Fitting a minibinder to a DNA polymerase beta domain protein

How can one small protein complement a surface that is greasy in one place and charged in the next? The target, a DNA polymerase beta domain protein region from Tolumonas auensis, presents a helix with exposed hydrophobic side chains and then a run of acidic ones, followed by a loop with aromatic rings and open backbone groups. A partner has to cover the nonpolar patch while replacing the water it strips from the polar ones.

The target sequence is: MKTDEKYGLPIQVVEQLKHIFRSEPRISKVILFGSRAKGNYRNGSDIDLCIEANALTLFDLLKLSDVIEELYLPWKVDLVLMHTIDNPELLKHIQRVGLEFFSSVDEIDETL

The starting binder, a helical design of 73 residues, is: NKSPEEQLAEFLEEMRQGAAASREAIRRFRKALIAAAPRMSEEELRQGIELLKVDSSILHRTYKDELMEAWAQ

Predicted structure:
Amino acid sequence: MKTDEKYGLPIQVVEQLKHIFRSEPRISKVILFGSRAKGNYRNGSDIDLCIEANALTLFDLLKLSDVIEELYLPWKVDLVLMHTIDNPELLKHIQRVGLEFFSSVDEIDETL
Amino acid sequence: NKSPEEQLAEFLEEMRQGAAASREAIRRFRKALIAAAPRMSEEELRQGIELLKVDSSILHRTYKDELMEAWAQ
């Protein structure tokens, strides 16, 4: 039986996260960065996600993070809101290695 | 029990003393931060959110130290 994985994560986990992002219409894109985007991750590596959502506040990001924590995933999911980043090295890293994790315009309903 | 502000202050004090934060302690901190957020400045909230990324990982130590220093002022 083939193991369905993406970014070193079970596809079910990826789809759970995408379902959460799909439920927030202000999110236009989510970008994976960090070790899982670079390909040098370990089994326990964090899931680093950059949220493109100009209308979301830091409070909204906190609430989104709390929703994700209720999944009790074995990996830590770290969220950052793109428009709040003031660290130029972080922006450069995301630009260099970032992989599209979610896009509101490219979503394919898996029930199709 | 303790107010969200008291919980935040205790967490910050533990981090200043270099204690490793368990994942459960981080979850409690996140919930306290959500509850306190309406009474926080945007800068305080941003600093609190960055502390949620703290764990015992060496990859976060320098970043953690910078945030703790900013909050000490």
């Amino acid at each position: 039986m083939k193991t369905d994985e993406k970014y070193g994560l079970p596809i079910q986990v990826v789809e759970q996260l995408k379902h959460i992002f799909r439920s927030e219409p202000r999110i236009s894109k989510v970008i994976l960065f960090g070790s899982r985007a670079k390909g040098n991750y370990r089994n326990g590596s964090d899931i680093d996600l950059c949220i493109e959502a100009n209308a979301l506040t830091l409070f909204d990001l906190l609430k989104l993070s709390d929703v994700i924590e209720e999944l009790y995933l074995p990996w830590k999911v770290d969220l950052v809101l793109m428009h709040t980043i003031d660290n130029p090295e972080l922006l450069k890293h995301i630009q260099r290695v970032g992989l599209e994790f979610f896009s509101s315009v490219d979503e394919i309903d898996e029930t199709l | 029990n303790k107010s969200p502000e008291e919980q935040l202050a205790e967490f910050l004090e533990e981090m200043r003393q270099g204690a490793a934060a368990s994942r459960e302690a981080i979850r409690r901190f996140r919930k306290a931060l959500i509850a306190a957020a309406p009474r926080m400045s945007e800068e305080e909230l941003r600093q609190g959110i960055e502390l949620l990324k703290v764990d015992s990982s060496i990859l976060h130590r320098t970043y953690k130290d910078e945030l703790m220093e900013a909050w000490a002022q």

Every structure and effect on binding here is a computed estimate, presumably reasonable but never measured. All substitutions are in the binder, and each variant is compared with the parent sequence, the best design up to that point.

Binder K31, in the first helix, forms salt bridges with target D66 and E70. Does the K31H variant show enhanced predicted affinity? No, it is diminished, and the parent sequence stays. The variant has no reliable docked position, probably because a short, mostly neutral histidine cannot replace lysine's charge and reach.

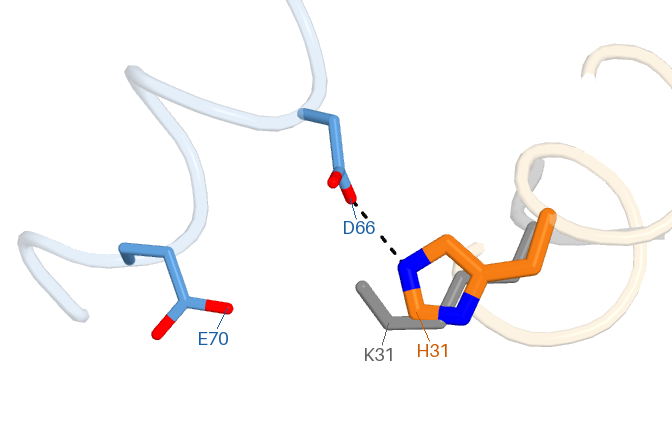
K31H beside target D66 and E70, with the old side chain gray, the new one orange and target residues blue. The close-ups each come from a single predicted structure, whose polar contacts are dashed; the discussion ignores those that don't recur across predictions.

Binder I49, in the second helix, rests on target L58 and L62, while A21 and M68 make no lasting contact. Does predicted binding survive A21S, I49M and M68L intact? Yes, and it improves, so all three are carried forward. M49 also reaches target L61, while S21 and L68 stay clear of the target. Flexible methionine may fill the leucine patch better, but its share of the gain cannot be separated from the others'.

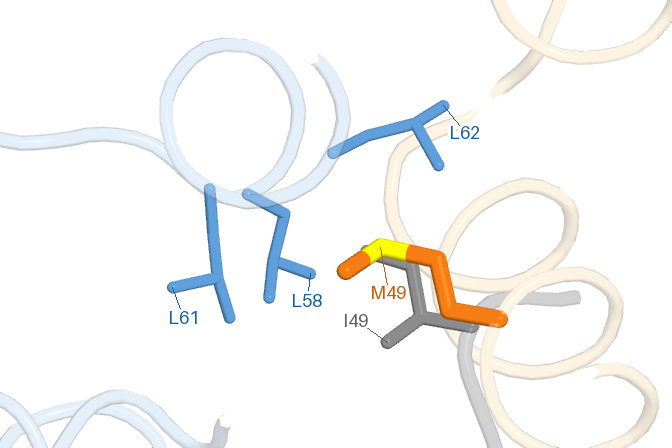
I49M with target L58, L61 and L62.

Binder W71, near the end of the second helix, has no stable contact with the target. What is the verdict on W71Y: tighter, looser or the same? Much tighter, by prediction, and Y71 joins the parent sequence. It lies against target P74 and W75, suggesting that the smaller ring fits this loop better. Binder R30 gains salt bridges to target D66 and E70, while binder R23 gives up its bridge to target E69 and takes over from binder R27 against target Y72.

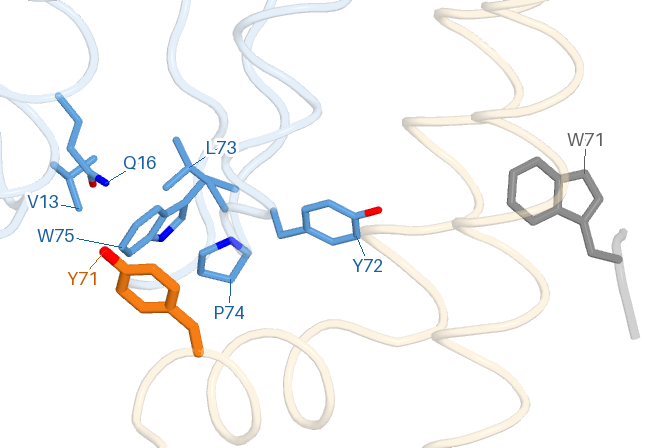
W71Y, with the old binder laid onto the new pose, and target V13, Q16, Y72, L73, P74 and W75.

Binder I26, in the first helix, makes no regular target contact. True or false: would I26L outperform the parent sequence? False, it is predicted to underperform badly and is dropped. L26 also stays off the target, yet binder R30 loses its salt bridges and binder R23 trades target Y72 for E69. Altered packing within the binder may be shifting these arginines.

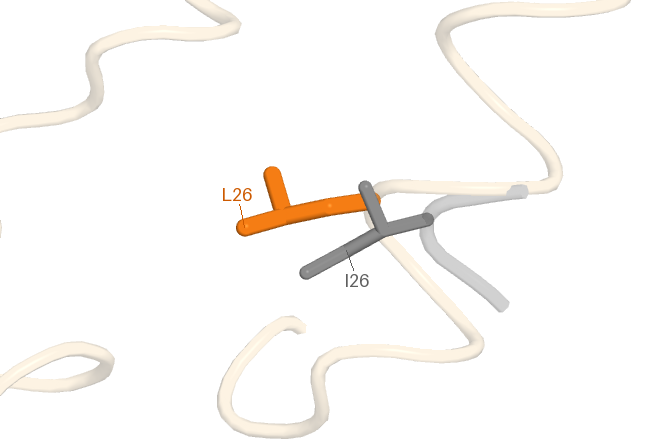
I26L, with no target residue close enough to draw.

Binder L33 touches target L62, binder I34 covers target F59, L62 and D66, and binder Y71 meets target P74 and W75. What is the effect of L33W, I34F and Y71W together? Very unfavourable: predicted binding suffers greatly, and none is kept. No convincing complex emerges. Larger rings could crowd the hydrophobic patch, but undoing the earlier tyrosine substitution could also account for the loss.

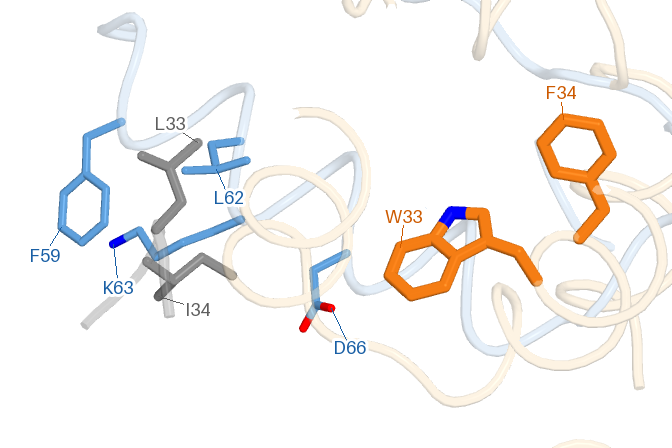
I34F and L33W, with the variant laid onto the earlier design's pose, and target F59, L62, K63 and D66.

Binder H60, in the second helix, sits against target W75 and K76. Does H60F show enhanced predicted affinity? No, it is sharply diminished, and histidine stays. The variant's placement becomes uncertain, perhaps because a larger, wholly nonpolar ring suits the loop's polar backbone poorly.

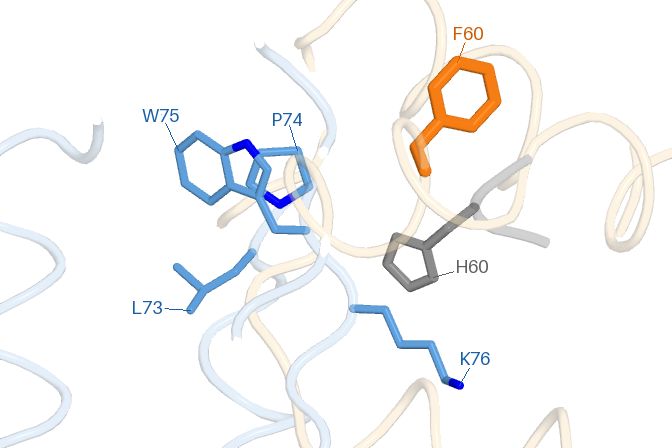
H60F, with the variant laid onto the earlier design's pose, and target L73, P74, W75 and K76.

Binder R30 lies along target D66 and E69 and pairs its charge with target D66 and E70. Does predicted binding survive R30F intact? No, it weakens greatly, so arginine remains. The variant finds no dependable fit. Phenylalanine would presumably cover these carboxylates without offering them a charge or hydrogen bond.

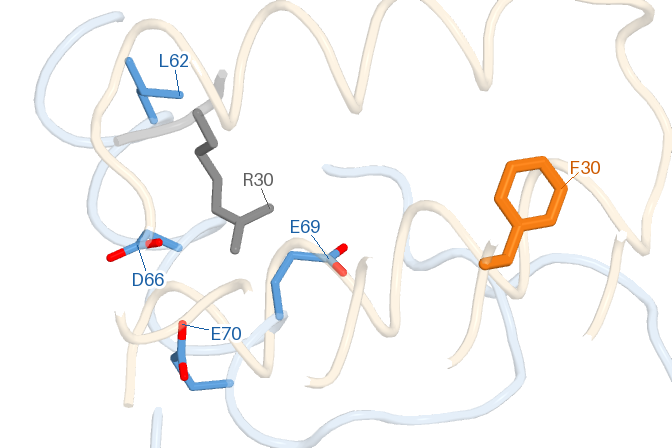
R30F, with the variant laid onto the earlier design's pose, and target L62, D66, E69 and E70.

Binder M49 spans target L58, L61 and L62. Is binding with M49V tighter, looser or the same? Much looser in the prediction, and M49 is retained. The complex is no longer well defined. Valine is probably too short to span the leucines, and it is also less at home in a helix.

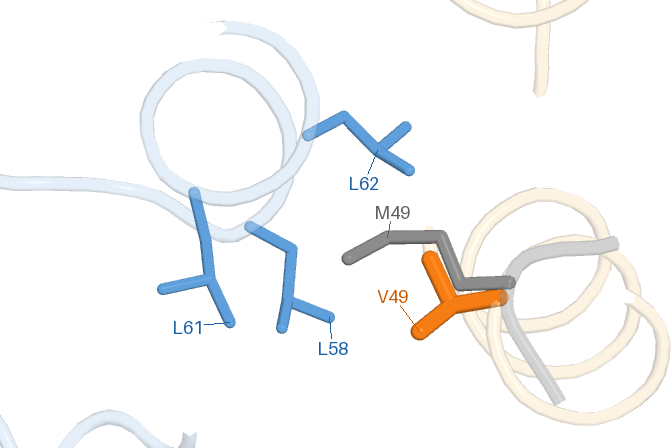
M49V with target L58, L61 and L62.

Binder L33 leans on target L62. True or false: would L33V outperform the parent sequence? False, it is expected to fall far short and is discarded. No trustworthy binding arrangement appears, which suggests that greasiness is not enough here without leucine's length and shape.

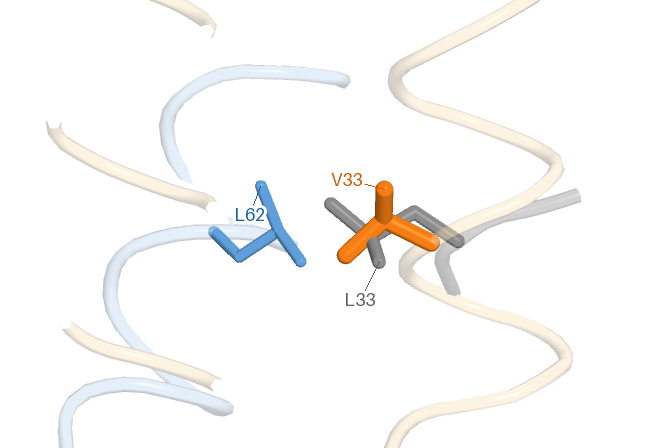
L33V with target L62.

Binder R23 touches target Y72 and hydrogen bonds to the backbone of target L73. Binder R46 rests on target L58, and binder S56 on target K76. How do R23Y, R46Y and S56N together affect binding? Very unfavourably, by prediction, and the parent sequence stands. With the docking left unresolved and three contacting residues replaced at once, no single substitution can be blamed.

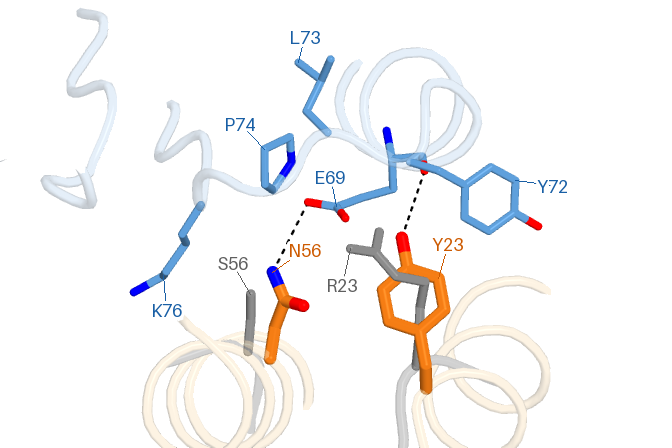
R23Y and S56N with target E69, Y72, L73, P74 and K76.

Does R23V, which replaces only that arginine beside target Y72 and L73, show enhanced predicted affinity? No, it is greatly diminished, and the variant is set aside. V23 still touches Y72 but cannot hydrogen bond to the L73 backbone, so nonpolar contact alone appears insufficient.

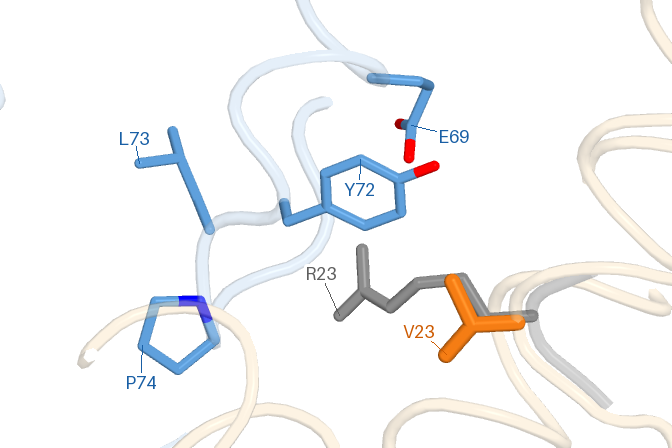
R23V with target E69, Y72, L73 and P74.

Does predicted binding survive R23H, another replacement for the arginine that contacts target Y72 and L73? No, it weakens severely, and R23 stays. Histidine, like valine, keeps the Y72 contact and misses the backbone bond. Both results suggest a need for a long hydrogen bond donor, perhaps helped by positive charge near target E69.

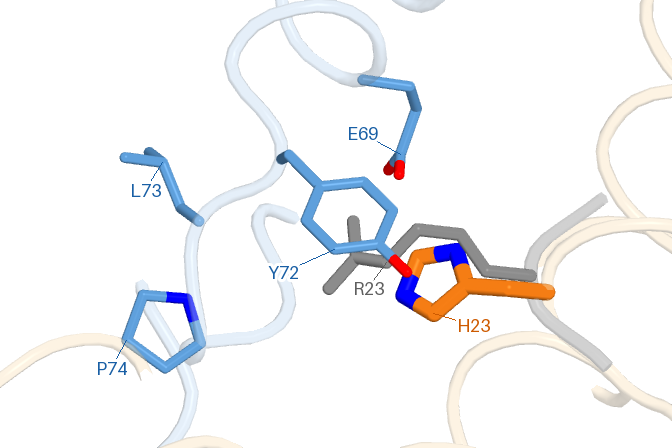
R23H with target E69, Y72, L73 and P74.

In the second helix, binder H60 meets target W75 and K76, binder K64 meets target G44, and binder Y71 meets target P74 and W75. What is the verdict on H60Y, K64P and Y71W together? Far looser predicted binding, and none is carried forward. All three positions lose their hold on the target, and binder R30 exchanges its salt bridges for a hydrogen bond to target S65. Proline may disrupt the helix, though either ring substitution could contribute.

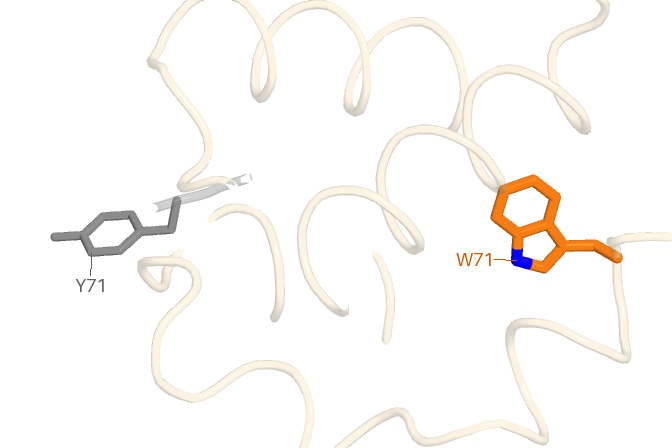
Y71W, with the old binder laid onto the new pose and no target residue close enough to draw.

Binder S56 touches target K76. True or false: would S56E outperform the parent sequence? True, it is predicted to do so, and E56 is adopted. Its own surroundings do not explain this, since it lands near the like charge of target E69. The benefit may be indirect: binder R23 regains its salt bridge to target E69, binder I34 reaches target K63 and binder H60 reaches target P74, although binder R30 loses its bridge to target E70.

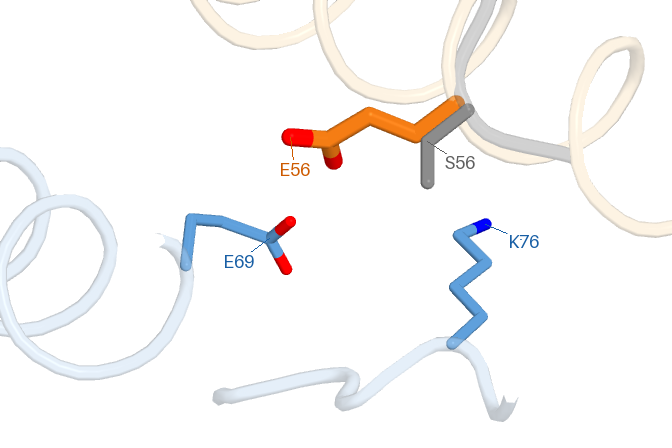
S56E with target E69 and K76.

Binder A20, in the first helix, has no persistent target contact. What is the effect of A20E? Neutral: predicted binding is essentially unaltered, and the parent sequence is kept. E20 also stays off the target, which probably explains the tolerance. A new contact between binder Y71 and target V13 brings no evident gain.

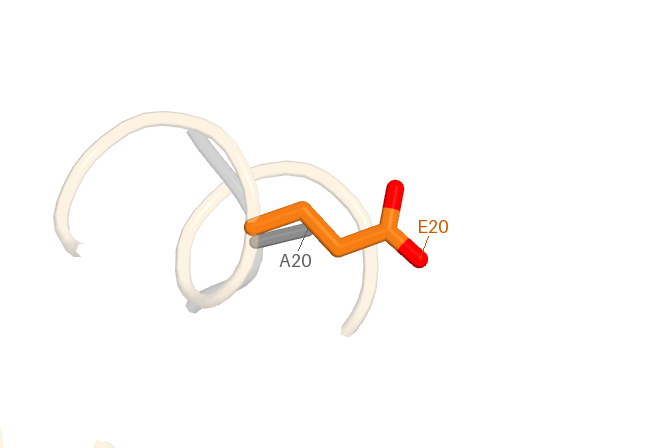
A20E, with no target residue close enough to draw.

Binder H60 now nestles against target P74, W75 and K76 and hydrogen bonds to the backbone of P74 and K76. Does H60F show enhanced predicted affinity in this setting? No, it is again much diminished, and H60 remains. The variant cannot be placed with any certainty. Phenylalanine lacks the ring nitrogens that make those bonds, a likely reason for the loss.

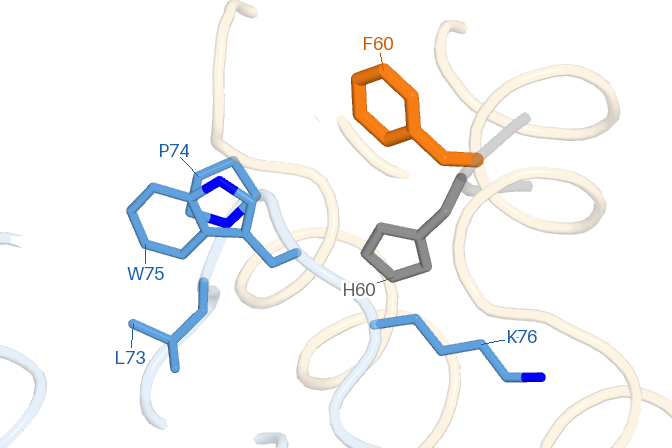
H60F, with the variant laid onto the earlier design's pose, and target L73, P74, W75 and K76.

Binder G18, in the first helix, does not engage the target. Does predicted binding survive G18S intact? Yes, and it improves, so S18 enters the parent sequence. Serine makes no lasting contact either, but binder R27 and R30 gain hydrogen bonds to target Y72 and S65 respectively, while binder K64 leaves target G44. Replacing flexible glycine may steady the helix that carries these arginines.

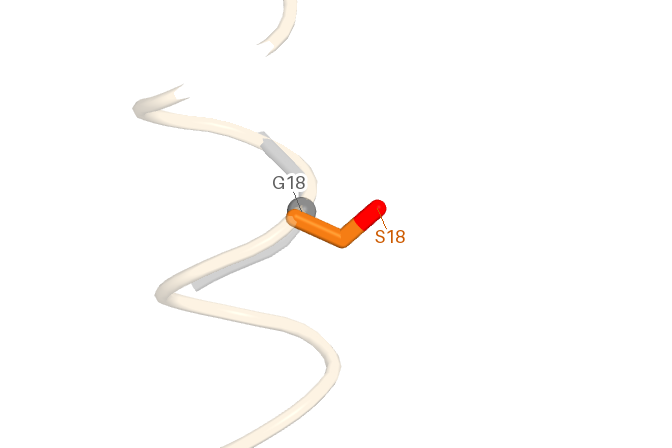
G18S, with no target residue close enough to draw.

Binder S57 hydrogen bonds to target K76. Is binding with S57R tighter, looser or the same? About the same, by prediction, so serine stays. R57 forms a salt bridge with target D46 but presses against the positively charged target K76, and binder R27 loses its bond to target Y72. The gains and costs plausibly cancel.

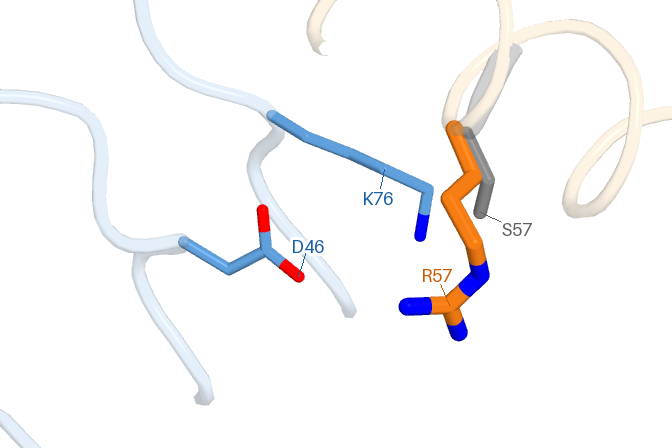
S57R with target D46 and K76.

The best design overall carries G18S, A21S, I49M, S56E, M68L and W71Y. It is predicted to bind far better than the starting binder, with a confidently modelled interface. Its sequence is: NKSPEEQLAEFLEEMRQSAASSREAIRRFRKALIAAAPRMSEEELRQGMELLKVDESILHRTYKDELLEAYAQ

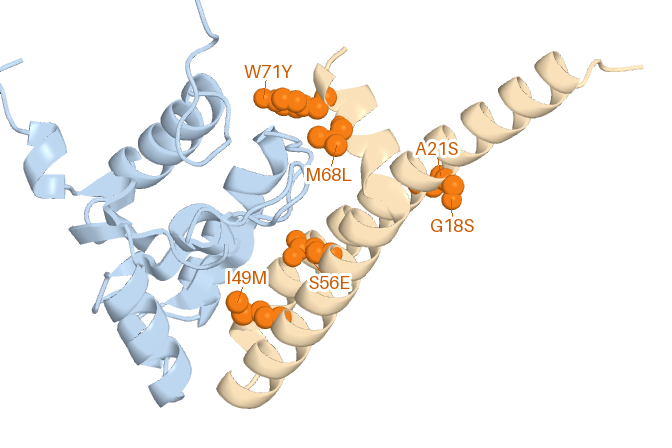
The whole final complex, with the target pale blue, the binder pale orange and side chains that differ from the start as orange spheres.

What, then, does this target want from a binder? Over target L58, F59, L61 and L62, the predictions favor well-fitted aliphatic side chains: binder L33, I34 and M49, bordered by A37, P38 and L45. Along target D66, E69 and E70 they favor long, positive ones, supplied by binder R23, R27, R30 and K31, with R23 also bonding to the backbone of target L73. At the target loop from L73 to K76, they favor histidine at binder position 60 for backbone hydrogen bonds and tyrosine over tryptophan at 71, with binder L67 and L68 adding cover over target P74. Glutamate at binder position 56 and serine at 18 also score as gains in prediction, apparently indirectly.

The predictions argue against shortening binder residues 33 or 49 to valine, replacing the positive side chains at 23, 30 or 31 with neutral ones, or putting phenylalanine at 60. Added bulk over the hydrophobic patch and proline in the second helix are suspect, though tested only in combination. Even a position that does not touch the target, such as binder I26, can be costly to change.